Fitting an antibody to a lysine-rich patch on a DUF1294 protein

A surface crowded with lysine and arginine is an awkward thing to bind. Its side chains are long, flexible and comfortable in water, and a binder has to compensate for pinning them down. The site considered here, on a DUF1294 domain-containing protein from Peptoniphilus, spreads such residues across helices and loops.

The target sequence was: MENIYIVIILNLMNFILYGLDKFKAKHKMWRISEKTLLTFSLVAGLGGLAGMEFFRHKTREKKFYIANFIGILATIYVTLK

The starting binder was this antibody Fv: VH: EVQLVQSGAEVKKPGSSVKVSCKASGYTFYDYDISWVRQAPGQGLEWMGEILLSADVNYYAQKFQGRVTITADESTSTAYMELSSLRSEDTAVYYCARADNYRDITDYWGQGTLVTVSS VL: NFMLTQPHSVSESPGKTVTISCTRSSGSIRSLFVQWYQQRPGSAPTTVIYRHTDRPSGVPDRFSGSIDSSSNSASLTISGLKTEDEADYYCQSWDISALSTVFGGGTKLTVL

Backbone model:
């Protein structure tokens, strides 16, 4: 039960991180590191993938798709146990 | 080693278009951005535009809006700048440069491509 | 929109120190980082300063950058001047309102 709230929050945070990093890139601001985005994507793959597609950010970089896909699988595994 | 190798010099007639290539090597192409800067004979540097590959964003200087198109081909690690409706004032050396949006540095420049527009 | 104004030329003797100014016409010089480029005759530019004060690898520590909020300007300082430093120097910053790069007009450094 409480795990679903954590999953929702993490995915919302990761979605926002991709949007925020896109804004920072467009305005020449301090970027969110790729390590940070990839790390969140490994635990919040749905939010990350949605962020990539909605904001059209990091869509040329295979490693972000791979990380978010792994995160989706990890989320499914955790919620099914 | 990072290298940006540009296409060769071109002579063009007014009203035509030119497409300059910039082949990148020695790094992961889409991790960096590519800026295009030109320099007319005896003049200063003039920014034309930039493609932010990681953010999927293109910027163009207002002066060139509608005449310049910046594209990239990831499979060949090559950026392109196409300038249309050429005039004699477009005679210049055209440079590509790699920008690191995470370190806020333009750290490598191509060798330059001379484009001469004459009748 | 803003402009970056540089002196047209500066000259100084070998071994001396020269300072090249870059004055921003509107908005704060601190709002976006200032870069400096060196361009020797017939060559592509190279970066000598970025982020106001940082040197890329391979750039001698006799090159330094600074900013001054009171005069709304950036400065490139070259100490221990060598004949190989004779070049054109450009400052550059980002214009966030125009979403574009602004270059200074350039300064010709002559080493006499």
């Amino acid at each position: 039960m409480e795990n679903i709230y954590i999953v929702i929050i993490l995915n919302l945070m990761n979605f926002i991180l991709y949007g925020l990093d896109k804004f920072k890139a467009k305005h020449k601001m301090w970027r969110i590191s790729e390590k940070t985005l990839l790390t969140f994507s490994l635990v919040a793959g749905l939010g990350g993938l949605a962020g990539m597609e909605f904001f059209r950010h990091k869509t040329r970089e295979k490693k972000f798709y791979i990380a978010n896909f792994i995160g989706i699988l990890a989320t499914i595994y955790v919620t099914l146990k | 080693e990072v290298q940006l190798v540009q296409s060769g010099a071109e002579v063009k007639k007014p009203g035509s278009s030119v497409k300059v290539s910039c082949k990148a090597s020695g790094y992961t192409f889409y991790d960096y951005d590519i800026s295009w800067v030109r320099q007319a004979p005896g003049q200063g540097l003039e920014w034309m535009g930039e493609i932010l590959l990681s953010a999927d964003v293109n910027y163009y200087a207002q002066k060139f809006q509608g005449r310049v198109t910046i594209t990239a081909d990831e499979s060949t690690s090559t950026a392109y700048m196409e300038l249309s409706s050429l005039r004699s004032e477009d005679t210049a050396v055209y440079y590509c440069a790699r920008a690191d949006n995470y370190r806020d540095i333009t750290d490598y420049w191509g060798q330059g491509t001379l484009v001469t527009v004459s009748s | 929109n803003f402009m970056l104004t540089q002196p047209h030329s500066v000259s100084e003797s070998p071994g001396k120190t020269v300072t090249i100014s870059c004055t921003r016409s509107s908005g704060s010089i601190r709002s976006l980082f200032v870069q400096w480029y060196q361009q020797r005759p017939g060559s592509a530019p190279t970066t000598v300063i970025y982020r106001h004060t940082d040197r890329p690898s391979g750039v001698p520590d006799r090159f330094s950058g600074s900013i001054d909020s009171s005069s709304n300007s950036a400065s490139l300082t070259i100490s221990g001047l060598k004949t190989e430093d004779e070049a054109d120097y450009y400052c550059q910053s980002w214009d966030i309102s125009a979403l574009s790069t602004v270059f200074g007009g350039g300064t010709k450094l002559t080493v006499l």

Every structure and outcome below was computed, and none was measured. Binder residues carry a VH or VL label, while unlabelled residues belong to the target. Numbering runs sequentially along each chain and follows no antibody scheme. Each design was built on the best one so far, called the reference, and compared with it.

The first design carried VH Y102K in CDR-H3, where the tyrosine had hydrogen-bonded to R31 and K58 and rested against R31 and E34. The substitution weakened predicted binding. No reliable bound arrangement emerged, so new contacts could not be read. Lysine probably gave up the ring's interactions while bringing positive charge toward basic neighbours.

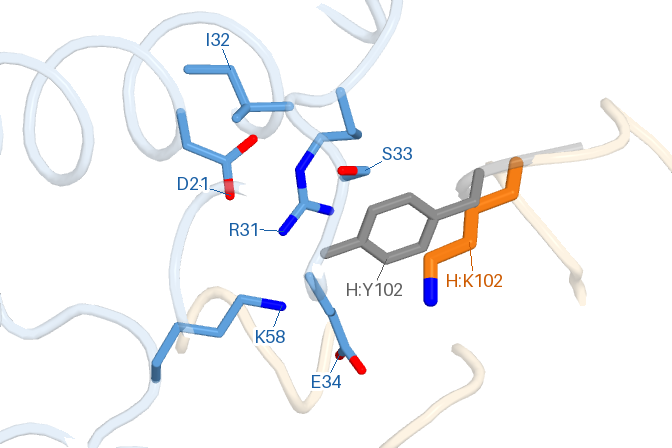
VH Y102K is shown near R31, E34 and K58, with the old side chain in gray, the new one in orange and target residues in blue. In every panel, a dashed line is a polar contact in that particular model; the text counts only contacts that most of the models share.

Next came VH S54R/N101S/Y102R. The serine had shared a backbone hydrogen bond with K58, the asparagine had brushed A25, K28, M29 and R31, and the tyrosine had bonded to R31 and K58. The way I see it, this was a predicted loss for binding. The antibody's placement became uncertain. Extra arginines may have repelled the basic surface, though no single substitution could be blamed.

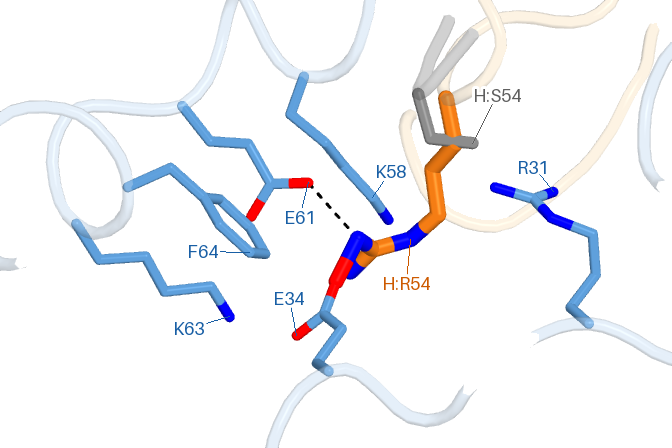
VH S54R is shown with target residues including R31, K58 and E61.

In VH L53E/A55Y/N101Q, the old leucine had grazed R60, the alanine's backbone had hydrogen-bonded to K22, and the asparagine had made its light contacts around K28. The modelled interaction lost strength against the reference. With no dependable structure for the complex, the cause stayed open, although a tyrosine might have crowded the space of a small alanine.

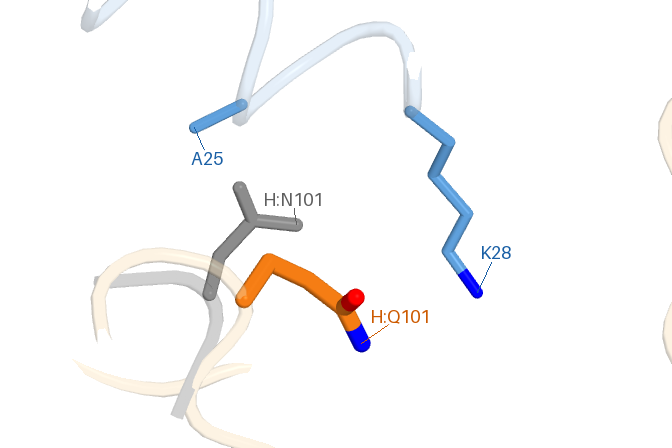
VH N101Q appears beside A25 and K28, with the old binder overlaid on the new pose.

VL I96K replaced a CDR-L3 isoleucine that had leaned on H27. With lysine in place, the target was predicted to be engaged worse than by the reference. The complex could not be placed with confidence. Trading a nonpolar contact for a positive charge plausibly suited this basic helix poorly.

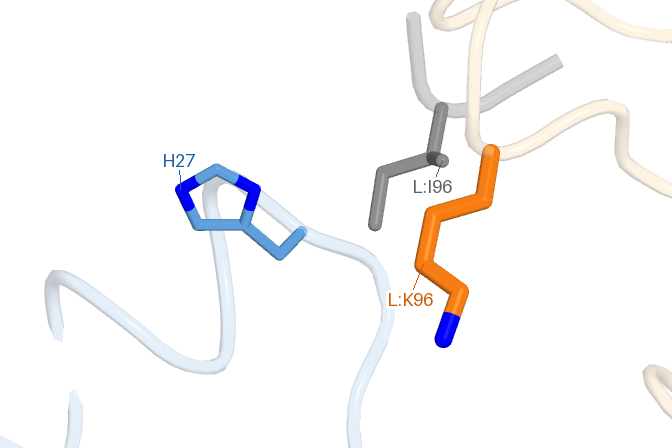
VL I96K is shown next to H27.

VH E50H/I51W/D56Y altered CDR-H2. The glutamate had formed a salt bridge with K28, the aspartate had paired with R56 and R60, and the isoleucine had lacked any consistent target contact. Together the substitutions weakened computed binding and left no trustworthy bound geometry. Losing the acidic partners was a likely cause, but their removal could not be separated from the arrival of bulky rings.

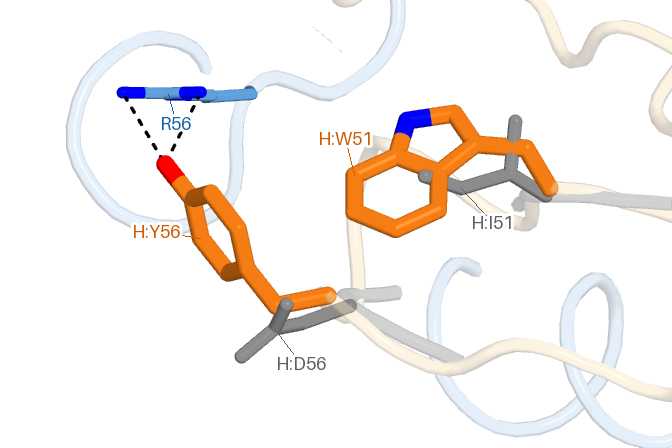
VH D56Y and VH I51W are shown with R56, with the old binder overlaid on the new pose.

VH L53P changed only the leucine that had grazed R60. I read the result as a loss for predicted binding. The binding mode was unresolved, and so faint an original contact hardly explained the drop. Proline restricts the backbone and removes an amide hydrogen, so it may have distorted CDR-H2.

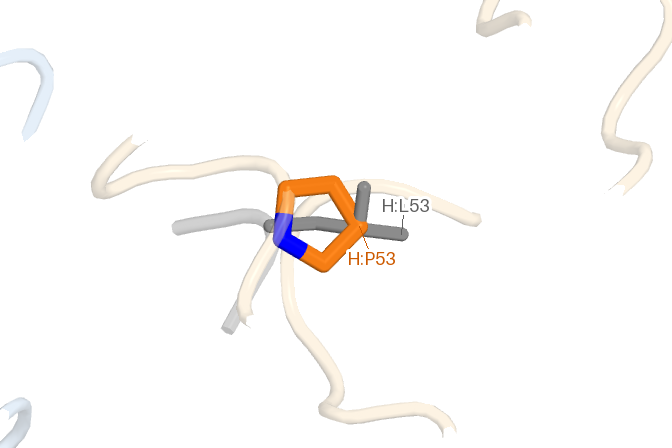
VH L53P is shown with the old binder overlaid on the new pose and no target residue near enough to draw.

VH Y102R, this time alone, replaced the tyrosine that had contacted R31, E34 and K58. The predicted interaction was weaker than that of the reference, still the starting design, and no convincing complex formed. Arginine has a flat, hydrogen-bonding tip, yet like lysine it did not stand in for tyrosine, suggesting that this spot preferred a neutral aromatic to a cation.

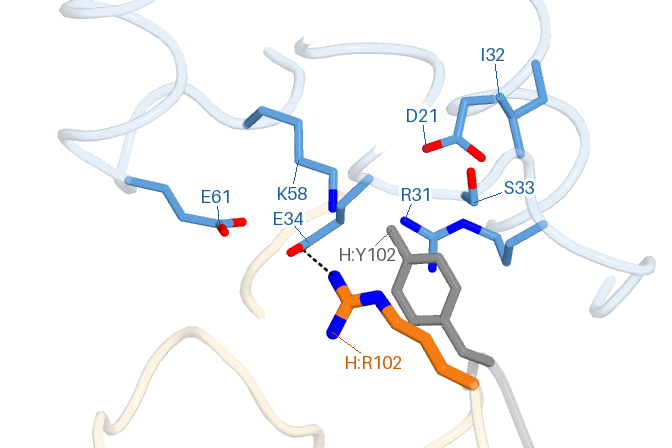
VH Y102R is shown among target residues including R31, E34 and K58.

VH D104L replaced a CDR-H3 aspartate that had only skimmed W30. With leucine in place, the target was engaged far better in the prediction, and this design became the reference. The leucine packed against K28. Elsewhere, VH S54 gained a hydrogen bond to R31, and VH D56 gained a backbone bond to K22 while its salt bridge with R56 gave way to packing. VH V57 lost its packing against K26, and VH Y59 lost its bond to that residue's backbone. The likely lesson was that lysine has a hydrocarbon stem, which a nonpolar side chain can cover.

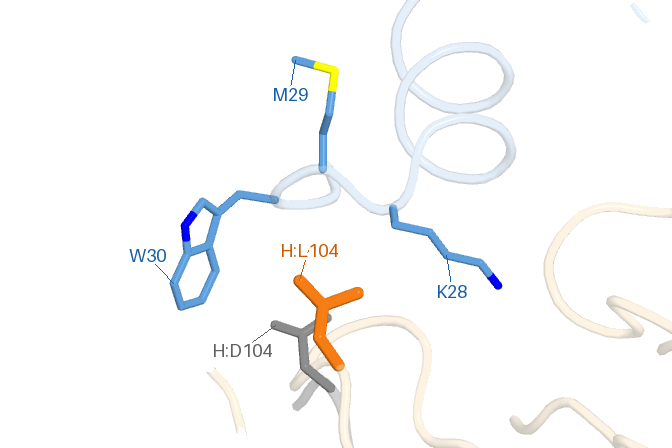
VH D104L is shown with K28, M29 and W30.

The next design combined VH L52Q with VL R51W/I96A, whose original residues had packed against A25, W30 and H27, respectively. The combination weakened predicted binding. The glutamine hydrogen-bonded to the backbone of A25 and the tryptophan still met W30, but the alanine scarcely reached H27, and VH D56 stopped packing against R56. Thinner packing may have outweighed the new bond, though the substitutions were not tested separately.

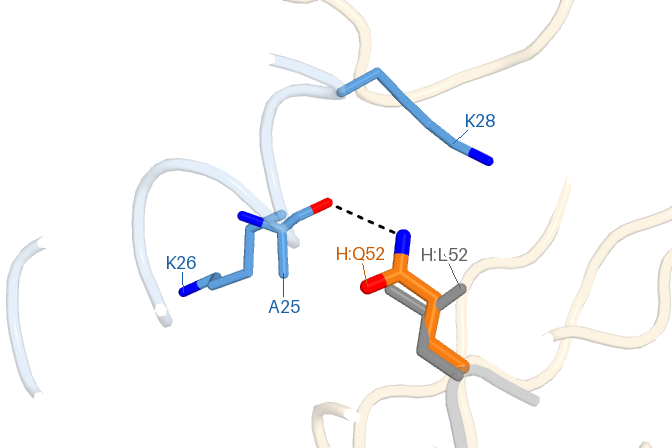
VH L52Q is shown beside A25, K26 and K28.

VL L99E replaced a CDR-L3 leucine in glancing contact with K26. To my eye this was a gain for predicted binding, and it was carried forward. The glutamate itself only brushed H27. However, VH L52 and VH V57 now packed against K26, VH Y59 regained its bond to the K26 backbone, and VH D31 no longer sat close to the like-charged E34. The hydrogen bonds from VH S54 to R31 and VH D56 to K22 disappeared. Direct contact did not explain the gain, which may have come from a resettling of the interface.

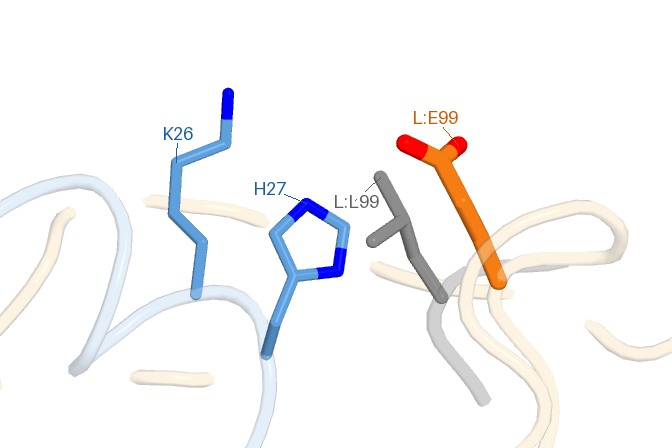
VL L99E is shown with K26 and H27.

VH A55L enlarged the alanine whose backbone had bonded to K22. The modelled interaction gained strength over the reference, and the substitution was kept. In place of that bond, the leucine lay across K22, A25 and K26. VL L32 picked up K28, while VH L52 let go of K26. The target's alanine and lysine stems probably offered a nonpolar shelf that leucine was long enough to cover.

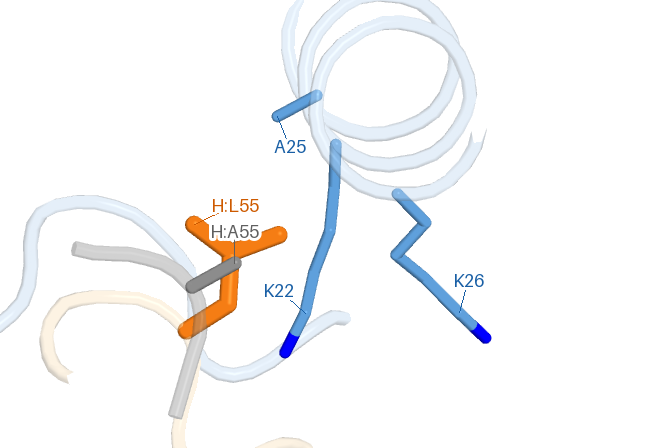
VH A55L is shown against K22, A25 and K26.

VH L104G removed the side chain that by now rested on K28 and M29. With glycine there, predicted engagement was worse, so leucine stayed. Glycine made no lasting target contact, and VL W94 lost a hydrogen bond to H27, although VH N101 gained one to the backbone of A25. This suggested that leucine's packing mattered in itself, beyond the absence of aspartate's charge.

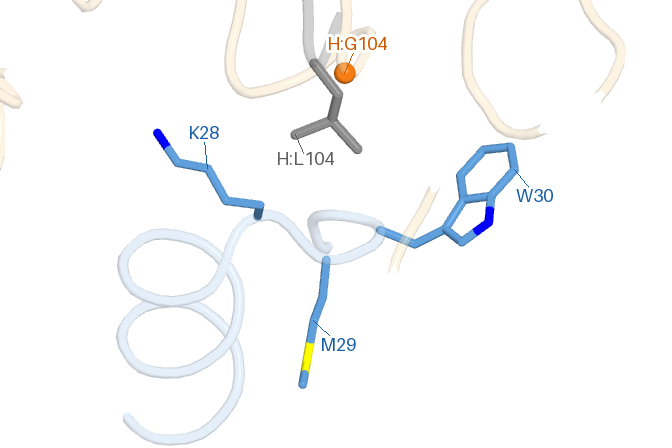
VH L104G is shown near K28, M29 and W30.

VL R51M exchanged a CDR-L2 arginine that had lain against W30. It left predicted binding about unchanged, and the reference stood. Methionine maintained the W30 contact, and a salt bridge appeared between VH D33 and K28 without evident benefit. The arginine's charge seemed dispensable.

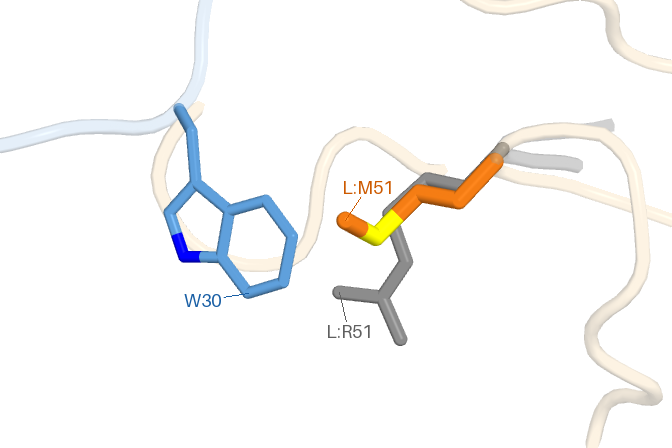
VL R51M is shown beside W30.

VL R51T put a shorter, polar residue in place of that same arginine against W30. As I see it, this was a non-event for predicted binding, and arginine was retained. Threonine also packed against W30, so the contact apparently tolerated quite different lengths and chemistries.

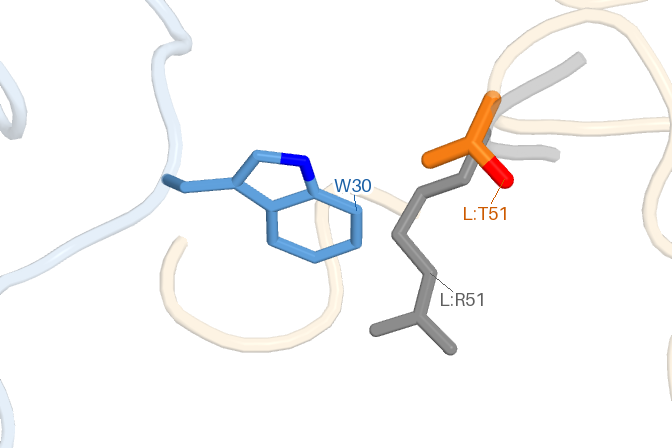
VL R51T is shown beside W30.

Another design joined VH V57T/A99Y with VL E99P. The valine had packed against K26, the alanine had made no steady contact, and the glutamate had brushed H27. The computed interaction gained strength over the reference, and all three substitutions were kept. Threonine preserved the K26 contact, tyrosine reached K28, and proline remained at the fringe of H27. VH Y30 gained a hydrogen bond to R60, VH L52 returned to K26 and VL I96 met F23, while VL L32 left K28. Extra cover for K28 was a plausible contributor, but the credit belonged to the set.

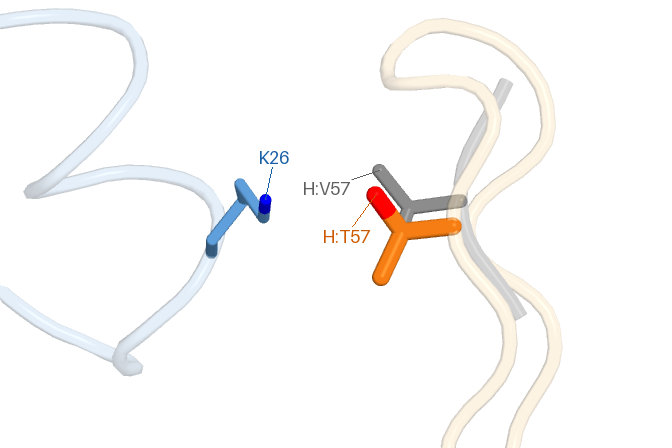
VH V57T is shown next to K26.

That design was the best overall, with far better predicted binding than the start. It carried VH A55L/V57T/A99Y/D104L and VL L99P.

Its sequence was: VH: EVQLVQSGAEVKKPGSSVKVSCKASGYTFYDYDISWVRQAPGQGLEWMGEILLSLDTNYYAQKFQGRVTITADESTSTAYMELSSLRSEDTAVYYCARYDNYRLITDYWGQGTLVTVSS VL: NFMLTQPHSVSESPGKTVTISCTRSSGSIRSLFVQWYQQRPGSAPTTVIYRHTDRPSGVPDRFSGSIDSSSNSASLTISGLKTEDEADYYCQSWDISAPSTVFGGGTKLTVL

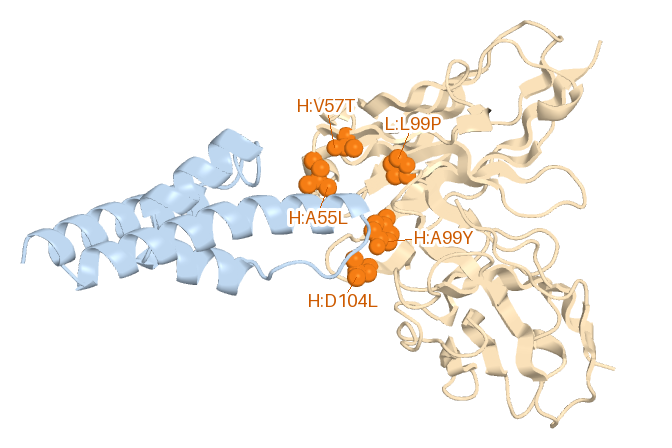
The whole final complex is shown with the target in pale blue, the binder in pale orange and side chains that differ from the start as orange spheres.

The predictions favored a binder that treated this basic patch as a packing surface as well as a charged one. The clearest support was for leucine at VH 104, covering K28, M29 and W30, and leucine at VH 55, across K22, A25 and K26. They also favored tyrosine at VH 102, bonding to R31 and K58, and isoleucine at VL 96 against H27. In the confidently modelled final complex, acidic VH E50 and VH E74 paired with K28 and R60, while aromatic VH Y30, VH Y59, VH Y99 and VL W94 added hydrogen bonds or packing, though none of these was tested alone. VL 51 tolerated variety. The changes to avoid, by these predictions, were positive charge at VH 102 or VL 96, proline at VH 53, glycine at VH 104, and a bulky rebuild of CDR-H2 that removed its acidic residues.